# Minibinder substitutions against a Herbiconiux CsgD family regulator

The target is a DNA-binding CsgD family transcriptional regulator from Herbiconiux, possibly a single domain of it.

Target sequence: MVTTSVLVDDAYAGTVLLERSGCEPLPDVPGHELFDSGCPLLDTVRGRLIEGELHLTFLWPTGGAADSPQHVRVSYLASTEPPRSHRLGVVLLSPVRVDHGLTHREFEVLGLLVDGCSNQQIAEGLVVTPRTVATHVEHILVKLASPTRTHAAVLAHREGLYVPAASGSRAV

Starting binder sequence: MKVKYEELYRDDNLKITAELDENGRMTLTIEAYGGDGEETFQMALLAIRELFRNRKELKRRLRQ

Modelled complex:
Amino acid sequence: MVTTSVLVDDAYAGTVLLERSGCEPLPDVPGHELFDSGCPLLDTVRGRLIEGELHLTFLWPTGGAADSPQHVRVSYLASTEPPRSHRLGVVLLSPVRVDHGLTHREFEVLGLLVDGCSNQQIAEGLVVTPRTVATHVEHILVKLASPTRTHAAVLAHREGLYVPAASGSRAV
Amino acid sequence: MKVKYEELYRDDNLKITAELDENGRMTLTIEAYGGDGEETFQMALLAIRELFRNRKELKRRLRQ
């Protein structure tokens, strides 16, 4: 038995994700410009798929100010594997209901925490000092009401409260 | 008992339900008991299409 669940109440767009590139419209479900080939969203979903996991969720930036960024929620529901029709799964877009007041920079740091990066690795990737990263982590912990960076990373991953880092290596 | 649900589809290999959480938000749950994975995915797509067509009506029924 395979069980999966997806929040659908306020989803407003969706598409079928194809194996190599592109997407296929889903009748009765609106498309969206974020699914277009010029946007990296669908490639980001492909790059974050993990064998055996049927659901993925995260935030995608759409605008806003640095201290008040705007996002949409991306949710992915996998087909069972292996697919015979090149269809990997369905991608849905939803409004973001809660963002905990994180700034753009804090979302960048949090995404790297979810990927398992150390403060030194984050500092190198964002071209700031490790002390600056430590300050961002402290603010993230307060805003997420998390006692530790590990708790914050697990919470952010589980709730999809992070912006994924650009495709590339993950920390060890 | 606070969570309400409605069975949208069932056969020997698949069950699809809709539920409202305590905040009134709808979640779709898909349970596959066997069968062809491609067939299961096609039924999940149909359920999602149905929800987009009928979301308001389904929420009304689930709130009763």
């Amino acid at each position: 038995m395979v069980t999966t669940s997806v929040l659908v109440d306020d989803a407003y767009a969706g598409t079928v994700l194809l194996e190599r590139s592109g997407c296929e419209p889903l009748p009765d479900v609106p498309g969206h410009e974020l699914f277009d080939s010029g946007c990296p969203l669908l490639d980001t979903v492909r790059g974050r798929l993990i064998e055996g996991e049927l659901h993925l969720t995260f935030l995608w930036p759409t605008g806003g100010a640095a201290d008040s960024p705007q996002h949409v929620r991306v949710s992915y529901l996998a087909s069972t594997e292996p697919p015979r029709s090149h269809r990997l799964g369905v991608v849905l877009l939803s409004p973001v209901r809660v963002d905990h007041g994180l700034t753009h920079r804090e979302f960048e740091v949090l995404g790297l925490l979810v990927d398992g990066c150390s403060n030194q690795q984050i500092a190198e990737g964002l071209v700031v000092t490790p002390r600056t990263v430590a300050t961002h982590v402290e603010h993230i912990l307060v805003k997420l009401a998390s006692p530790t960076r590990t708790h914050a990373a697990v919470l952010a991953h589980r709730e999809g409260l992070y912006v994924p880092a650009a495709s590339g290596s993950r920390a060890v | 008992m606070k969570v309400k649900y409605e069975e949208l589809y069932r056969d020997d290999n698949l069950k699809i339900t809709a539920e409202l959480d305590e905040n009134g938000r709808m979640t779709l749950t898909i349970e596959a008991y066997g069968g062809d994975g491609e067939e299961t995915f096609q039924m999940a797509l149909l359920a999602i299409r149905e929800l987009f067509r009928n979301r308001k009506e389904l929420k009304r029924r689930l709130r009763q």

All structures and binding outcomes described here come from computational prediction, not from measurement.

## The binder's helix and paired strand

The binder mutant R49K/R53K/R55L is predicted to weaken binding greatly. In the parent sequence, here the starting binder, R49 and R53 form salt bridges with target D28, while R49 and R55 hydrogen bond to the backbone of target P27 and A11, respectively. Lysine keeps the charge but has fewer hydrogen bond donors, and leucine's side chain has none. The mutant cannot be placed reliably, so these explanations remain inferences.

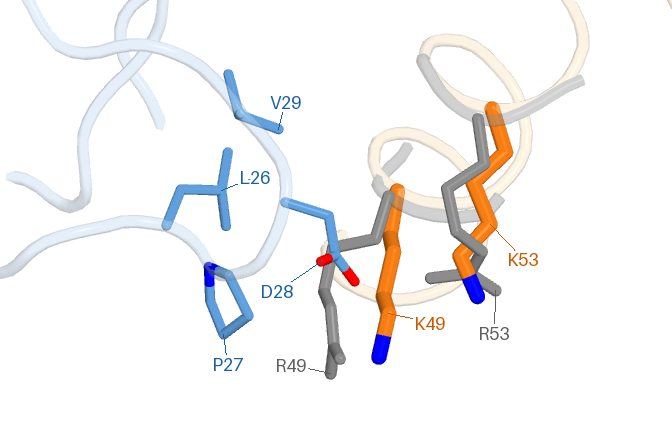
R49K and R53K near target L26, P27, D28 and V29, with old side chains in gray, new ones in orange and target residues in blue. Each close-up shows one of several predicted models, with close polar atoms joined by dashes; the description keeps to bonds found in a majority of the models.

T27S/F41R/R55M is also predicted to diminish binding sharply, leaving no dependable model of the complex. Binder T27 only grazes the target, but F41 lies against target S79 and G89. Arginine there would bring positive charge near target R87, and methionine cannot reproduce the hydrogen bond of binder R55.

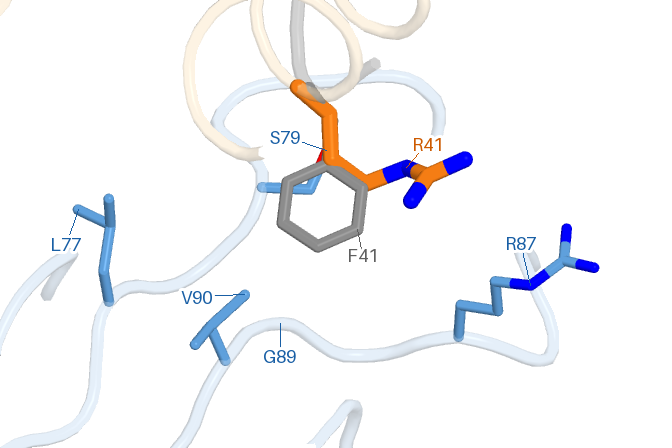
F41R beside target L77, S79, R87, G89 and V90.

With R25L/M26W/F52M, predicted binding weakens severely and the binder's position becomes uncertain. The parent's F52 nestles among target A11, Y12, V29 and P30, a site that flexible methionine may fill less well. Tryptophan could also crowd the place where binder M26 pairs with the backbone of target V8 and D9. Removing binder R25 from the like-charged target R97 does not compensate.

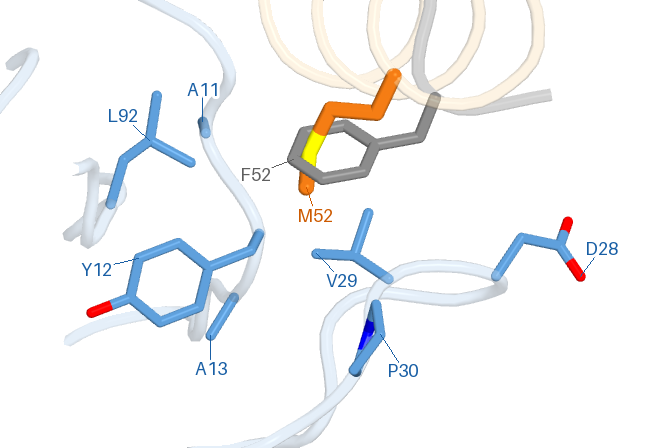
F52M among target A11, Y12, V29 and P30.

A32V/F41S/F52I is predicted to diminish binding heavily, again without a settled arrangement. It removes the aromatic rings at binder positions 41 and 52, plausibly costing nonpolar contact at both ends of the helix. It also enlarges binder A32, whose backbone pairs with target V2.

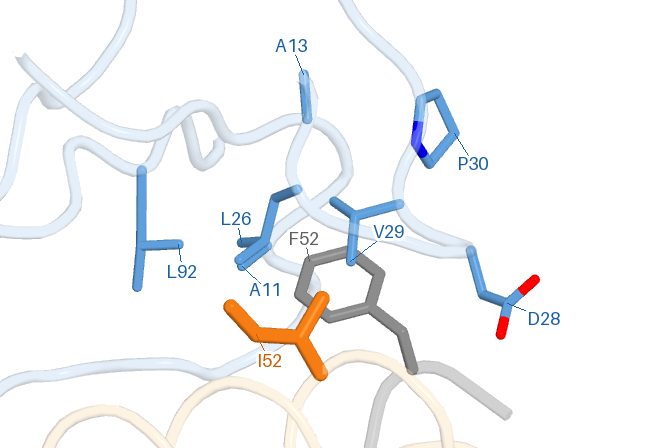
F52I near target A11, A13, V29 and P30.

R25Y/L51M/F52V is predicted to weaken binding. Valine is much smaller than the parent's F52, and methionine alters the side chain resting on target V8. Poorer packing is a reasonable guess, but the complex is too uncertain to show this or the effect of tyrosine at binder position 25.

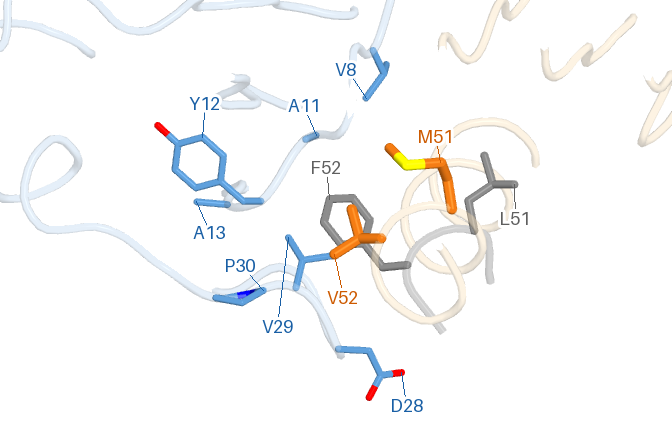
F52V and L51M near target V8, A11, Y12, V29 and P30.

A large predicted loss of binding follows A32D/G37F/L51E, for which no trustworthy pose emerges. Binder G37 approaches closely enough to hydrogen bond to target T80 through its backbone, so a ring may not fit. The acidic substitutions put charge where the parent sequence meets target V2 and V8, both nonpolar.

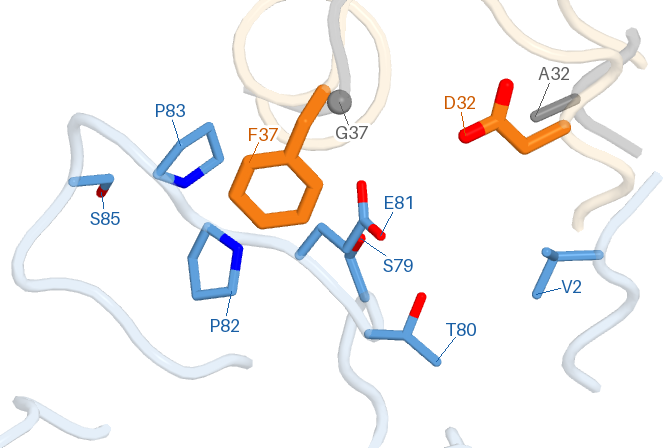
G37F and A32D near target V2, S79, T80 and E81.

I30S/G37T/R55K is predicted to diminish binding, although the binder stays docked. Its S30 still pairs with target T4, and K55 still bonds to the backbone of target A11. Binder T37 leans on target T80 in place of glycine's hydrogen bond. That exchange, or the loss of nonpolar bulk at binder position 30, may be responsible.

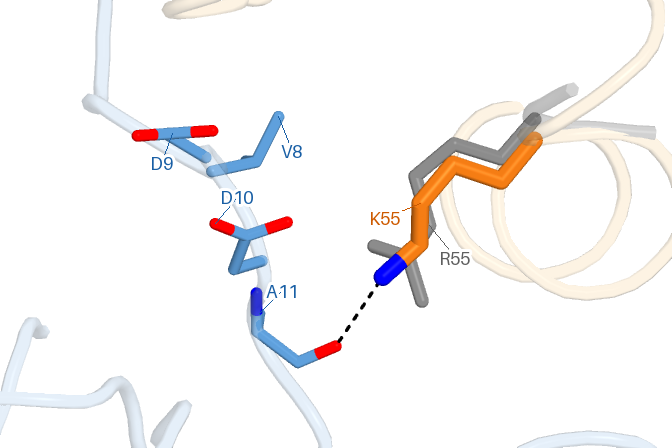
R55K beside target V8, D9, D10 and A11.

## The strand edge and the ends of the helix

T27L/F41L is predicted to strengthen binding and becomes the parent sequence. Binder L27 now packs against target L7, which threonine hardly reached. Binder L41 keeps contact with target G89 and trades S79 for R87, while binder A32 gains contact with target T80. The added leucine pairing is a plausible source of the gain, though neither substitution is tested alone.

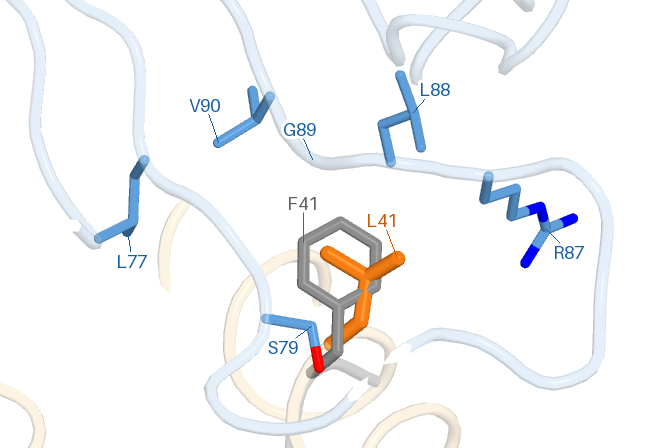
F41L beside target L77, S79, R87 and G89.

R25S/G35A/E38D leaves predicted binding essentially unchanged, and the parent sequence is kept. Binder D38 gives up glutamate's salt bridge with target R87 but lies against target P83 and R84 and bonds to the backbone of R84 and S85. Binder S25 loses contact with target L7, and position 35 remains peripheral. Gains and losses may cancel.

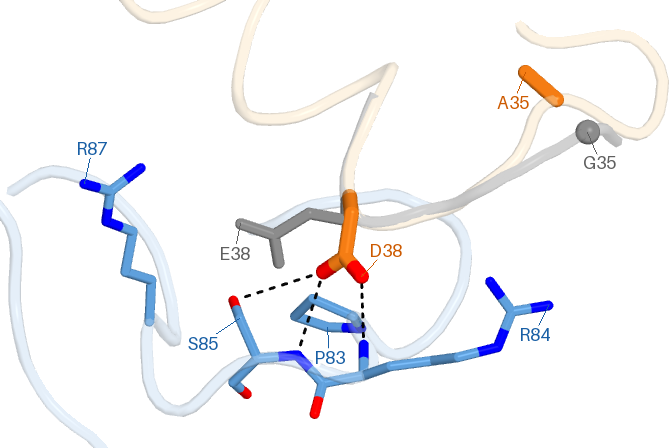
E38D and G35A near target P83, R84, S85 and R87.

A32G/D36H/R49F is predicted to weaken binding drastically, and the mutant finds no clear placement. The substitutions remove the groups that form salt bridges between binder D36 and target R84 and between binder R49 and target D28. Glycine may also loosen the end of the binder strand, where A32 touches target T80.

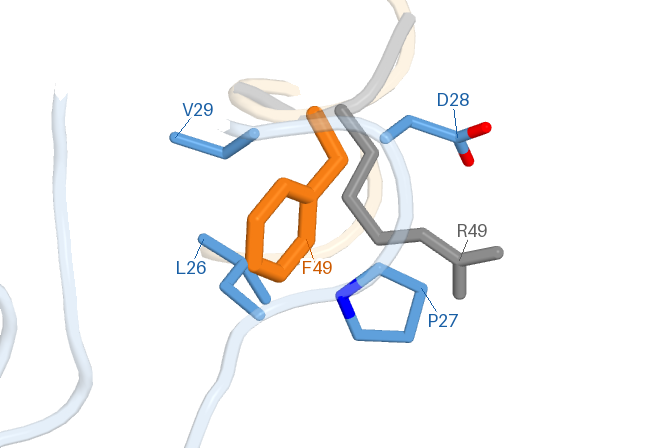
R49F, laid onto the earlier design's pose, near target L26, P27, D28 and V29.

Predicted binding diminishes with E38D/R55E. Binder D38 again engages target P83, R84 and S85. The parent's R55 donates hydrogen bonds to the backbone of target D9 and A11, whereas E55 bonds to that of D10 and sits near the negative charges of both D9 and D10. Since E38D was tolerated earlier, repulsion at position 55 is the likelier cause.

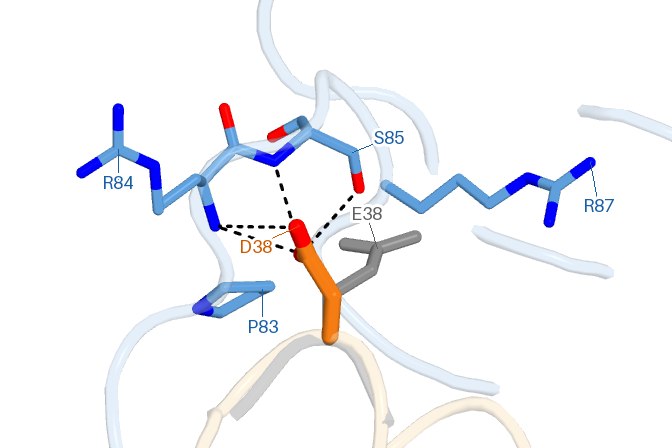
E38D beside target P83, R84, S85 and R87.

R49Q/F52I/R55L is predicted to diminish binding steeply. It strips two positive charges and an aromatic ring from the helix face that meets the target's loops around A11 and D28. With no credible complex, the cost cannot be divided among them.

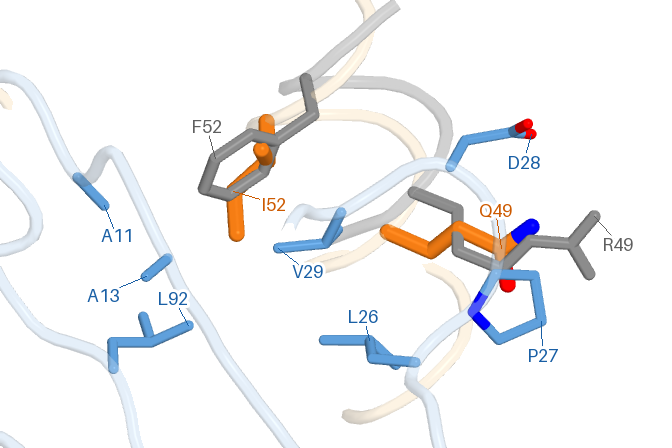
F52I and R49Q near target A11, P27, D28 and V29.

## The strand pairing and the helix beside target P27

E31D/Y33F/R49I has no appreciable effect on predicted binding and is not carried forward. Binder D31 adds a hydrogen bond to target T3, and F33 rests on target M1 as tyrosine did. Binder I49 retains packing on target L26 and P27 but loses the hydrogen bond to P27 and the salt bridge with D28. Arginine therefore seems dispensable here, at least alongside these other substitutions.

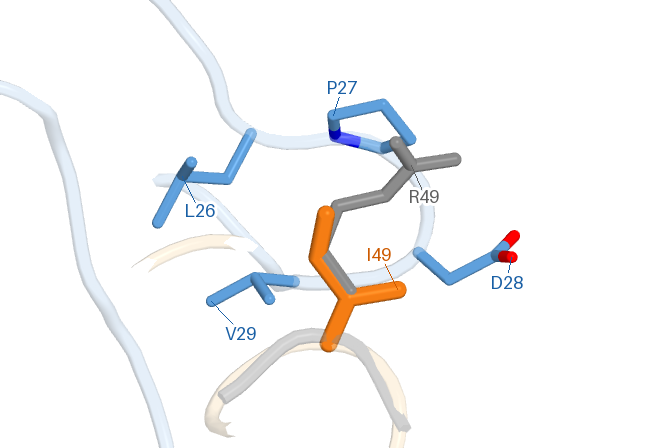
R49I beside target L26, P27, D28 and V29.

L28V/I30V is predicted to weaken binding. Both valines preserve backbone pairing, with target V6 and T4 respectively, but binder V30 no longer reaches target L77. Binder E38 also loses its salt bridge with target R87. Shortening the two neighbouring side chains together may leave the interface underfilled.

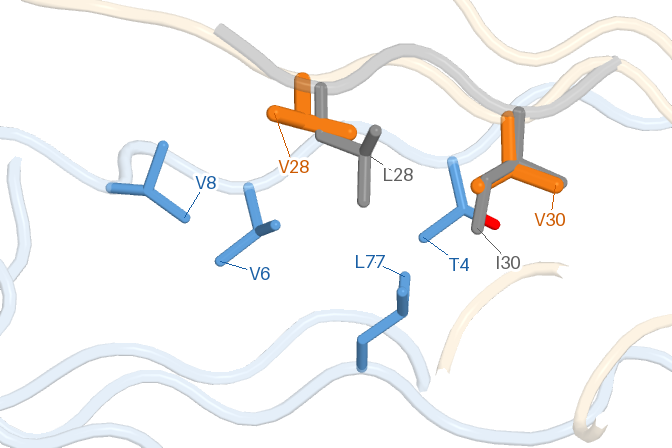
L28V and I30V near target T4, V6, V8 and L77.

For I30V/R49I/R55L, the prediction is much weaker binding with no well-defined pose. R49I was tolerated in another combination, so suspicion falls on the lost backbone bonds of binder R55, the shorter side chain at position 30, or the combined effect.

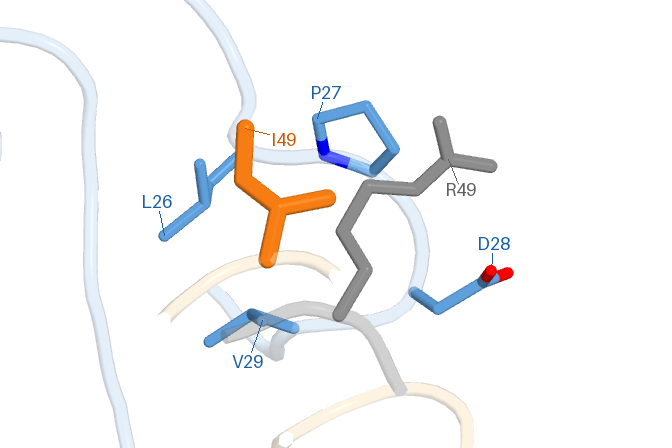
R49I near target L26, P27, D28 and V29.

T29V/R49T/L51A is predicted to diminish binding. Binder V29 cannot make threonine's hydrogen bond to target S5, and A51 scarcely reaches target V8. Binder T49 still bonds to the backbone of target P27 but loses L26 and D28. The accumulation of small losses probably matters.

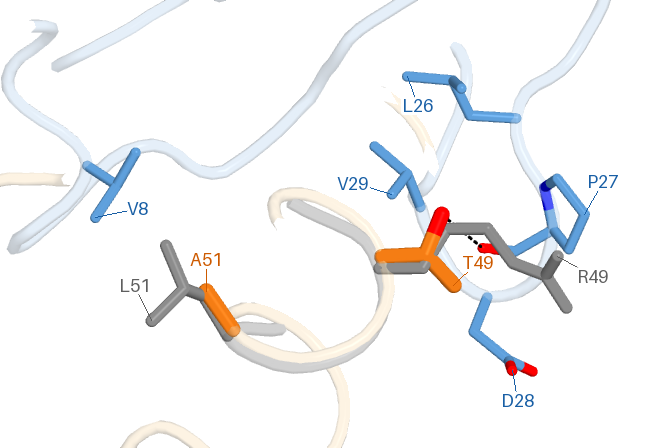
R49T and L51A near target V8, L26, P27 and D28.

Binding is predicted to weaken with L28I/R49Q/R55H. Binder I28 keeps leucine's contacts, while Q49 packs on target L26 and P27 without arginine's polar bonds. Binder H55 merely brushes target D10, giving up the backbone bonds to D9 and A11. Because a similar loss at position 49 was tolerated with isoleucine, position 55 is the stronger suspect.

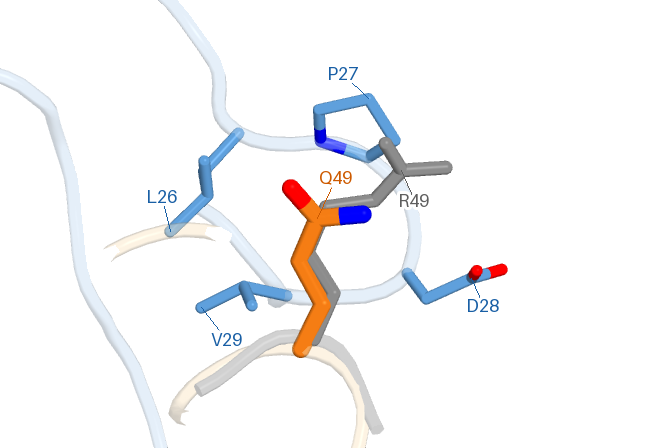
R49Q beside target L26, P27, D28 and V29.

## The helix beside target R84 and R87

G35A/E38D/L45I is predicted to boost binding and becomes the new parent sequence. Binder D38 bonds to the backbone of target R84 and S85 and to the S85 side chain, and its salt bridge is with R84 rather than R87. Binder I45 keeps target V16 and L26 but loses V90, while A35 stays marginal. G35A/E38D was neutral alongside R25S, so L45I or retaining R25 may make the difference; the contacts do not settle which.

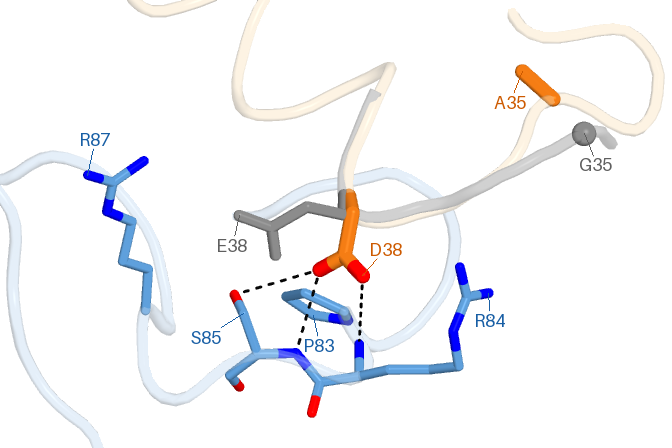
E38D and G35A beside target P83, R84, S85 and R87.

T29V/I30V/Q42D is predicted to strengthen binding further, and all three substitutions are kept. Binder Q42 had no consistent partner, but D42 forms a salt bridge with target R87, which binder D38 now also engages. Binder V29 loses the hydrogen bond to target S5, while V30 this time keeps contact with target L77. Both valines appeared earlier in mutants predicted to bind more weakly, which points to Q42D without isolating it.

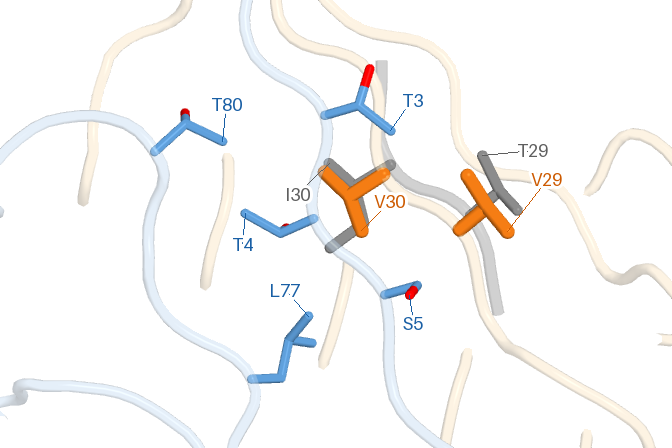
I30V and T29V near target T3, T4, S5, L77 and T80.

## The interface as a whole

The best design carries T27L/T29V/I30V/G35A/E38D/F41L/Q42D/L45I. It is predicted to bind far more strongly than the starting binder, with a confidently modelled interface.

Final binder sequence: MKVKYEELYRDDNLKITAELDENGRMLLVVEAYGADGDETLDMAILAIRELFRNRKELKRRLRQ

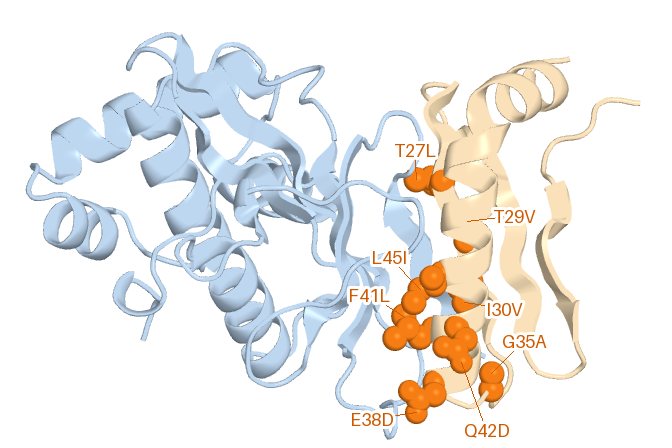
The final complex, with the target in pale blue, the binder in pale orange and side chains that differ from the start as orange spheres.

The predictions favor a binder strand that pairs through its backbone at positions 26, 28, 30 and 32 with the target strand and adjoining loop from V2 to D9. Nonpolar side chains supplement this pairing, with binder L27 on target L7 and V30 on target L77. Along the binder helix, aliphatic residues at 41, 45 and 48 cover target G89, L26 and V90, and F52 sits among target A11, Y12 and V29.

The favored charges complement the target's loops. Aspartates at binder positions 38 and 42 face target R87, while binder R49 and K59 meet target D28 and D9. Binder R55 supplies hydrogen bonds to the target backbone around A11, and position 49 can also accept isoleucine in at least one setting.

Every mutant that replaces binder G37, L51, F52 or R55 is predicted to bind more weakly, although none changes that position alone. The predictions thus favor keeping these residues and avoiding bulk at binder position 37, negative charge near target D9 and D10, positive charge at binder position 41, and simultaneous shortening of the side chains at binder positions 28 and 30.